# Exploring a nanobody interface with a phage glutaredoxin domain

The target is a glutaredoxin domain-containing protein from an unclassified member of the Caudoviricetes, the tailed phages. The sequence shown may be just one domain of it. The site spans a strand with both hydrophobic and acidic side chains, the helices nearby, and a segment toward the C-terminus.

Target sequence: MSSEQFFIVYTKPKCPYCTLAVDLLNEHGKIFDVVDLLQDQKSMSYIKGRGCTTVPQVFTATQVGRHLQRKELIGGHADLVKYFKKKN

Starting nanobody: QVQLQESGGGLVQAGGSLRLSCAASGSDGSIHTMGWYRQAPGKQRELVAHSPRNYPPYYADSVKGRFTISRDNAKNTVYLQMNSLKPEDTAVYYCNAVILDDDGNTLLYWGQGTQVTVSS

This is the structural model for those sequences.
């Protein structure tokens, strides 16, 4: 199987760059989770604890069994664009 | 334990229609995303359509305008309406689900697949 890189995108409502990040993952055919920080306080606390003050925040994820575990913080939409350019 | 069961596959003439269903059972968490993928013999599994939570559905270019994904969140079920079917749509169709469990873990489940065969 070619690379099965998974992603988790942390979002808030009415966030144009969140939409762009989701669109970019879709265009690359990726499997990803979308987390709404206003509806998940544990995720909000985690993101704030990482020092992240904006959305989107995009992580790569790896599958261990059935779990998708965060691996690397990519960053926002611009960082995701750069990420896919490096992977070519 | 969550299980995904596809149904609605079969043999159909080119130009025909099929409607696939995928029901999630045993879920004790929130289903964030459900989607449809397909795999033809000798090819890699590819995204057909998926319905991310809080975002519009996305479709692969090859099916855009012909396929429609929909979700019934109350039933934890996703559907794929496939119109104007072509022989190149022949594949095993899999659904998947991304679920947040009660412990805050993100889980990925796949169905076992349903065969769609489009005769010319």
């Amino acid at each position: 199987m070619s690379s099965e890189q998974f992603f988790i995108v942390y979002t808030k409502p009415k966030c144009p760059y969140c939409t762009l990040a989701v669109d970019l993952l879709n265009e690359h055919g990726k499997i990803f989770d979308v987390v709404d920080l206003l509806q998940d306080q544990k995720s909000m606390s985690y993101i704030k604890g990482r020092g992240c003050t904006t959305v989107p925040q995009v992580f790569t994820a790896t599958q261990v069994g059935r779990h998708l575990q965060r691996k690397e913080l990519i960053g926002g939409h611009a960082d995701l664009v750069k990420y896919f350019k490096k992977k070519n | 334990q969550v299980q995904l069961q596809e149904s609605g596959g079969g043999l159909v003439q080119a130009g025909g229609s099929l409607r696939l269903s995928c029901a999630a059972s045993g879920s004790d968490g929130s289903i964030h995303t459900m989607g449809w993928y397909r795999q033809a013999p000798g090819k890699q599994r590819e995204l057909v359509a998926h319905s991310p939570r809080n975002y519009p559905p996305y479709y692969a270019d090859s099916v855009k305008g012909r396929f429609t994904i929909s979700r019934d969140n109350a039933k934890n079920t996703v559907y794929l309406q496939m119109n104007s079917l072509k022989p190149e749509d022949t594949a095993v169709y899999y659904c998947n689900a991304v679920i947040l469990d009660d412990d805050g873990n993100t889980l990925l489940y796949w169905g076992q697949g349903t065969q769609v065969t489009v005769s010319s």

All structures and outcomes here come from computed predictions of the interface, not from measurements. Numbering runs sequentially along each chain, without an antibody scheme.

Every substitution is in the binder, whose variable loops are CDR1, CDR2 and CDR3. Each variant is made from and compared with the baseline, the best design so far. Its substitutions are dropped unless it becomes the new baseline.

## 1. What does T106A do in CDR3?

The variant is predicted to bind far more weakly. T106 hydrogen-bonds to target D33, rests against D33 and L68, and pairs its backbone with that of L68. With alanine, no reliable binding arrangement emerges, probably because both the hydroxyl and some packing surface are gone.

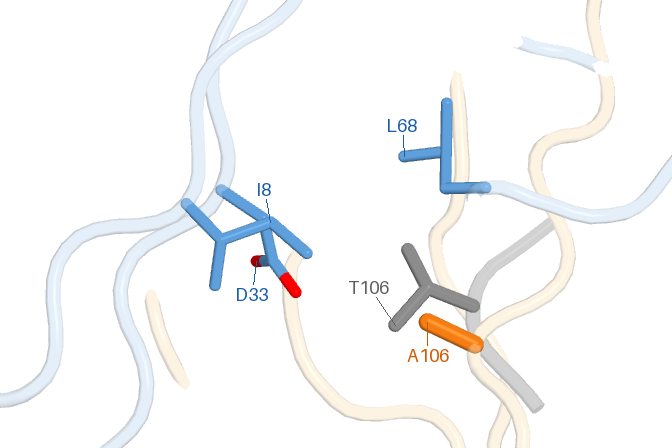
T106A is shown with the old side chain in gray, the new one in orange, and target I8, D33 and L68 in blue. Dashes in these pictures mark polar contacts in a single prediction; some don't hold up in repeat predictions, and the text doesn't count them.

## 2. How does H32L/V98N fare?

This pair is computed to be strongly unfavorable. H32 in CDR1 hydrogen-bonds to target D33 and the V34 backbone, while V98 in CDR3 lies against D33. The variant cannot be placed with confidence. Leucine cannot make histidine's side-chain hydrogen bonds, but either substitution could be responsible.

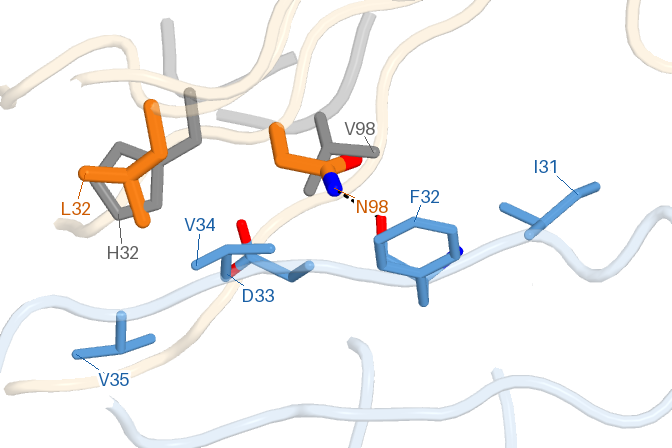
H32L/V98N appears beside the target strand from I31 to V35.

## 3. What follows from Y55E in CDR2?

The result is a much poorer predicted binder. Y55 sits against target C18, T19, V22 and V34, a largely nonpolar patch. Glutamate leaves the complex uncertain, suggesting that a charged group is a poor replacement for the ring here.

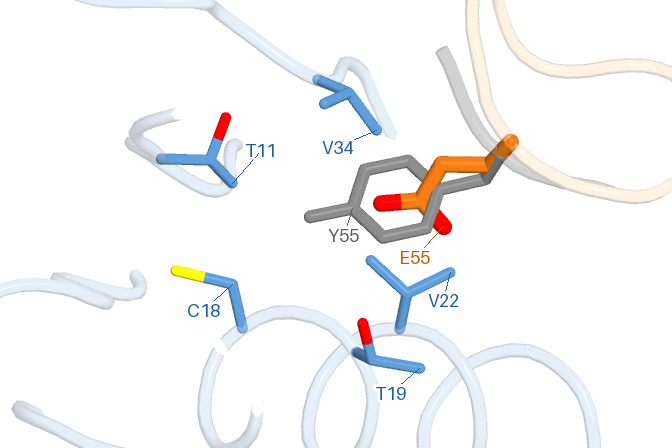
Y55E is overlaid on the earlier design's pose, near target C18, T19, V22 and V34.

## 4. What is the effect of L107F?

L107F is predicted to bind more tightly and becomes the baseline. Both leucine and phenylalanine at this CDR3 position contact target R66 and H67. With the partners unchanged, the gain may come from a flat aromatic ring fitting better against arginine and histidine.

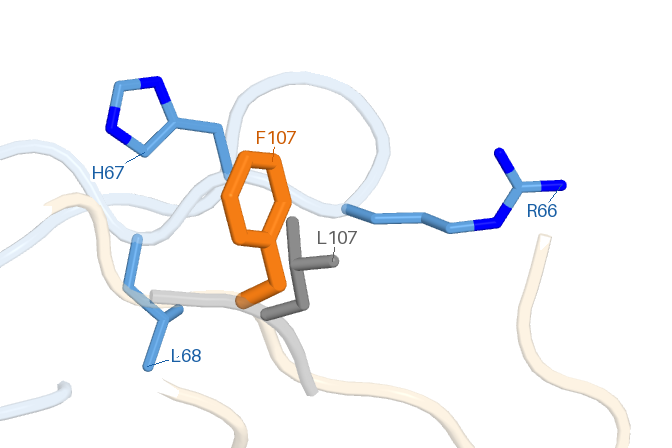
L107F is shown with target R66, H67 and L68.

## 5. How does Y55Q/Y58P compare?

Predicted binding is far weaker. Q55 trades tyrosine's packing against target T19, V22 and V34 for contact with C18 and hydrogen bonds to T19. P58, like Y58, touches target N26. The binder shifts, gaining some contacts but losing others, including the hydrogen bond from its H50 to N26. The new polar bonds apparently cannot make up for removing both CDR2 rings.

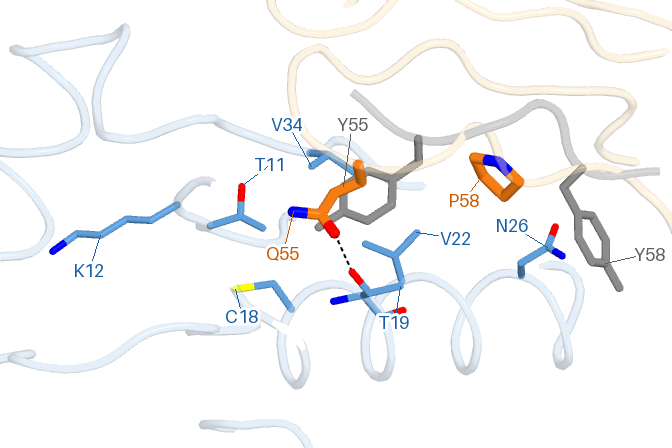
Y55Q/Y58P is drawn with target residues including C18, T19, V22, N26 and V34.

## 6. What happens with L108G?

The substitution is computed to be highly unfavorable. L108 in CDR3 nestles among target F6, I31 and L68 and makes a backbone hydrogen bond with R66. The glycine variant has no dependable pose, plausibly because it vacates this hydrophobic cluster and loosens the loop.

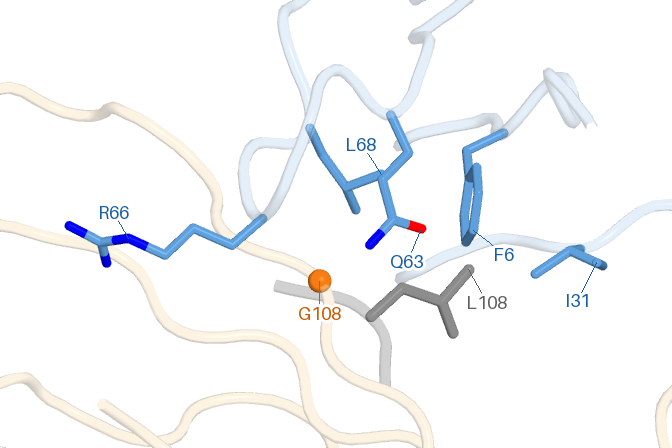
L108G appears among target F6, I31, Q63, R66 and L68.

## 7. What does Y58N/F107M change?

It makes a far poorer predicted binder. N58 still meets target N26, and M107 still meets R66 and H67. Elsewhere, binder D103 loses its salt bridge to target K42, T106 its hydrogen bond to D33, and L108 its packing against I31. The rings may steady the wider interface, though their separate roles are unresolved.

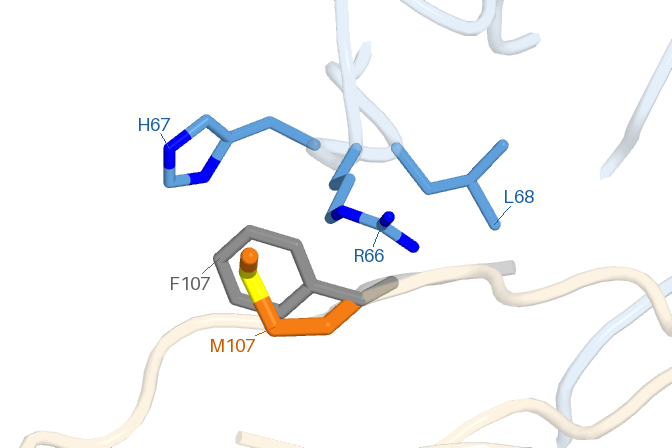
F107M is shown beside target R66, H67 and L68.

## 8. How does R53E/N54K affect the design?

The pair is computed to be favorable, and both substitutions join the baseline. R53 hydrogen-bonds to target Q39, whereas E53 has no lasting contact. N54 only grazes target D36, but K54 forms a salt bridge with it and hydrogen-bonds to Q39. Binder H50 also gains packing against target N26. Moving the positive charge along CDR2 may explain the gain, although neither substitution is tested alone.

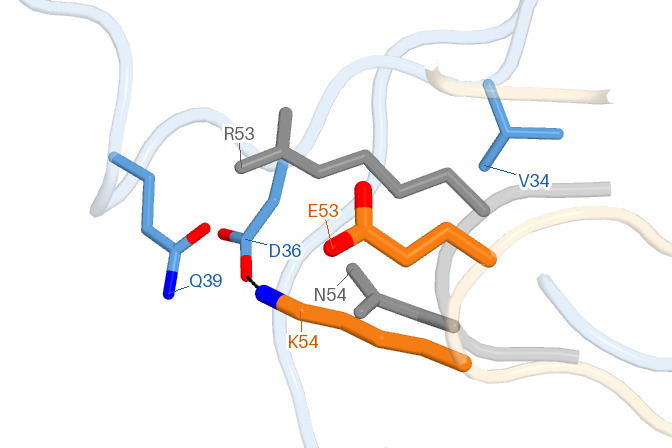
R53E/N54K is drawn with target V34, D36 and Q39.

## 9. What comes of H32Y/Y58Q?

This variant is predicted to bind much more weakly. In the baseline, H32 hydrogen-bonds to target D33 and the V34 backbone, and Y58 lies against target N26 and E27. The variant's placement is uncertain. Crowding at binder position 32, loss of the ring at 58, or both could be the cause.

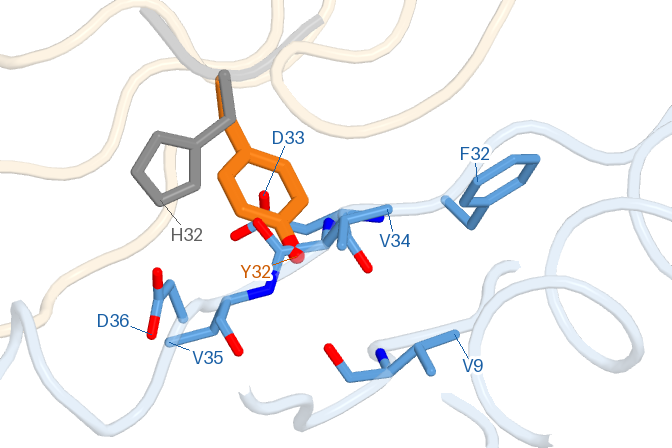
H32Y is overlaid on the earlier design's pose, beside target F32 through D36.

## 10. What does Y58Q do alone?

It is computed to be strongly unfavorable. No trustworthy complex emerges once glutamine replaces the ring resting on target N26 and E27, so this helix surface seems to prefer a broad aromatic face. Y58Q could account for the previous result by itself, leaving the effect of H32Y unknown.

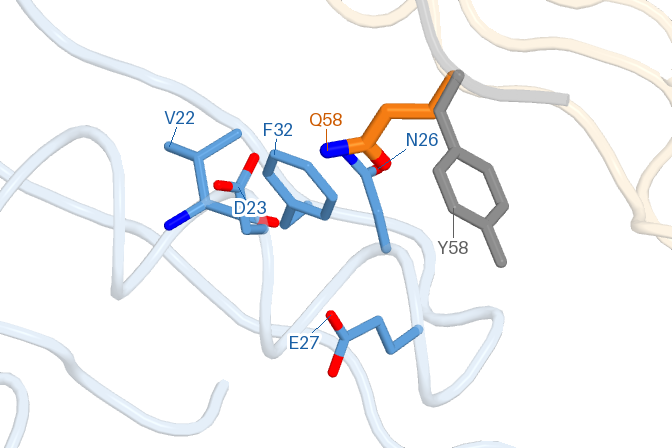
Y58Q is laid onto the earlier design's pose, near target V22, N26, E27 and F32.

## 11. How does V98D fare?

V98D gives a far poorer predicted binder. Valine sits against target D33, and the aspartate variant cannot be positioned reliably. Repulsion between neighboring carboxylates is a likely contributor, along with the loss of nonpolar packing.

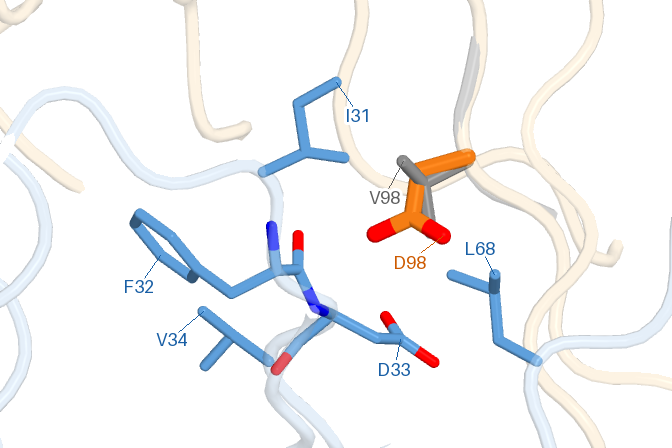
V98D is overlaid on the earlier design's pose, near target I31, D33 and L68.

## 12. What is the effect of P52Q?

The variant is a better predicted binder, so P52Q is carried forward. Glutamine contacts target F32 just as proline does, while binder H50 loses its packing against target N26. These contacts do not explain the improvement.

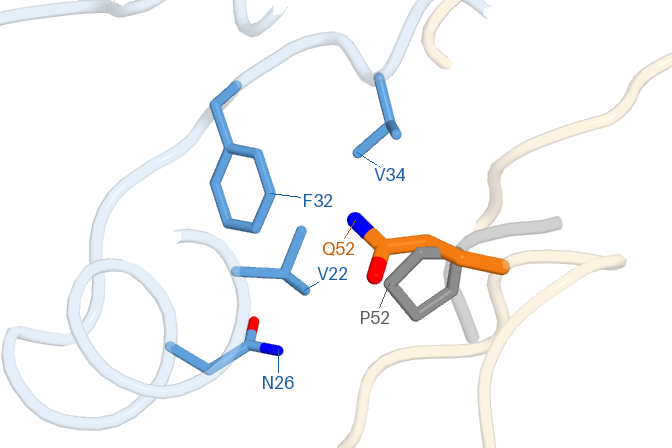
P52Q appears with target V22, N26, F32 and V34.

## 13. What happens with L100I?

The variant is predicted to bind more weakly. L100 in CDR3 rests against target V35 and D40, but isoleucine only brushes these and D33. The two side chains are isomers, so branching closer to the backbone probably spoils the fit.

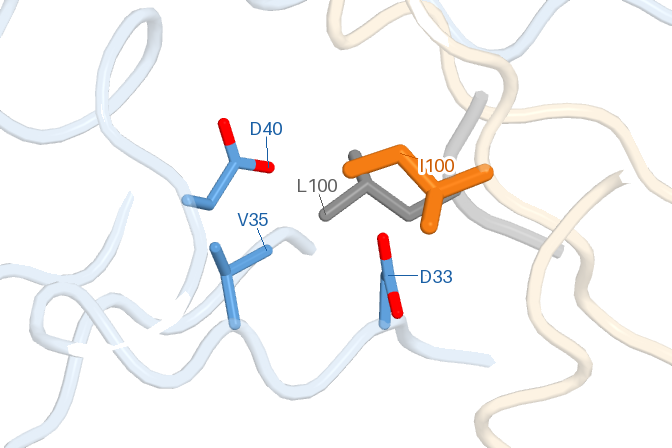
L100I is shown with target D33, V35 and D40.

## 14. How does Y55E/F107H compare?

The combination is computed to be highly unfavorable. In the baseline, Y55 covers target T19, V22 and V34, and F107 meets target R66 and H67. The variant has no convincing pose. Y55E alone has a similar effect in variant 3, so little can be concluded about F107H.

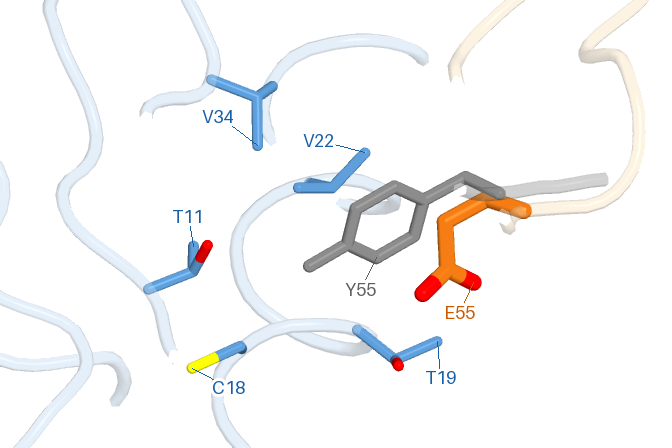
Y55E is laid onto the earlier design's pose, beside target C18, T19, V22 and V34.

## 15. What does G104R/Y109K do?

Much weaker binding is predicted. G104 lightly touches target D40, K42, S43 and R70, while R104 only grazes D40. Y109 packs against target R66, whereas K109 brings a like charge close to it. Binder L108 gains contact with target Q63, but L100 loses its packing and D103 its salt bridge. Extra positive charge may be poorly tolerated near these basic target residues.

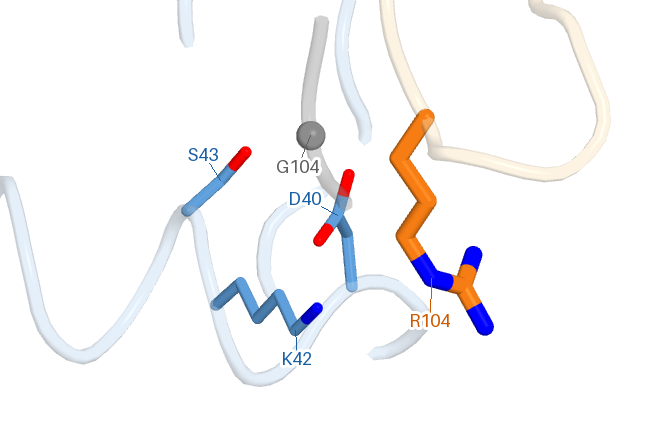
G104R is drawn with target D40, K42 and S43.

## 16. What follows from T106V?

T106V yields a poorer predicted binder. Valine keeps the packing against target D33 and L68 and the backbone bond to L68, and adds contact with I8. It lacks threonine's hydrogen bond to D33, however. Since the two side chains are similar in shape, the comparison points to the hydroxyl as valuable.

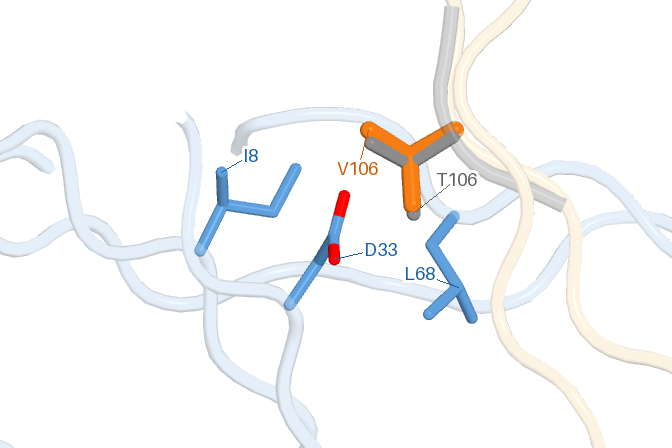
T106V appears beside target I8, D33 and L68.

## 17. How does T106R/Y109A fare?

This variant is predicted to bind far more weakly. R106 forms a salt bridge with target D33 and keeps the backbone bond to L68, but loses threonine's packing on L68. A109 gives up tyrosine's contact with target R66. Despite some new contacts elsewhere, binder Y58 parts from target E27, and L100 from V35 and D40. Arginine's bulk, the missing ring, or both may outweigh the salt bridge.

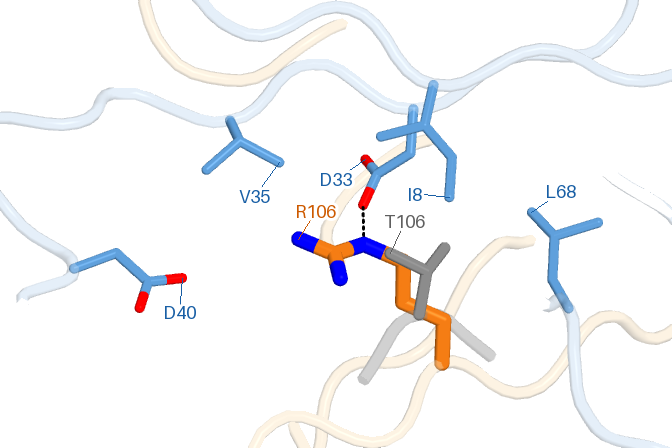
T106R is shown with target I8, D33, V35, D40 and L68.

## The resulting design

The best design overall is variant 12, which carries P52Q/R53E/N54K/L107F. It is a far better predicted binder than the starting nanobody, and its interface is modelled with confidence.

Final sequence: QVQLQESGGGLVQAGGSLRLSCAASGSDGSIHTMGWYRQAPGKQRELVAHSQEKYPPYYADSVKGRFTISRDNAKNTVYLQMNSLKPEDTAVYYCNAVILDDDGNTFLYWGQGTQVTVSS

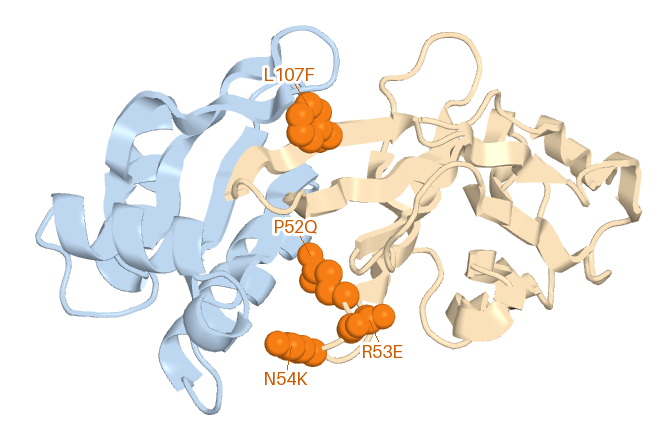
The whole final complex is shown with the target in pale blue, the binder in pale orange, and side chains that differ from the start as orange spheres.

## What this target wants from a binder

In CDR3, the predictions favor backbone pairing with target R66 and L68, supported by well-fitted side chains. Binder position 106 does best with threonine, whose hydroxyl reaches target D33. Leucine suits 108, at the target's F6, I31 and L68 cluster, and 100, against V35 and D40. Phenylalanine at 107 and tyrosine at 109 supply aromatic faces beside target R66.

In CDR2, they favor tyrosines at 55 and 58 against the target helix, glutamine over proline at 52, and E53 together with a K54 that reaches target D36. Framework residues Y37 and W110 also cover target I31, though neither is varied.

The predictions argue against acidic residues at binder positions 55 and 98, stripping the side chain at 106 or 108, and exchanging the interface tyrosines for smaller polar residues. Added positive charge in CDR3 also looks unfavorable, though that evidence comes only from paired substitutions.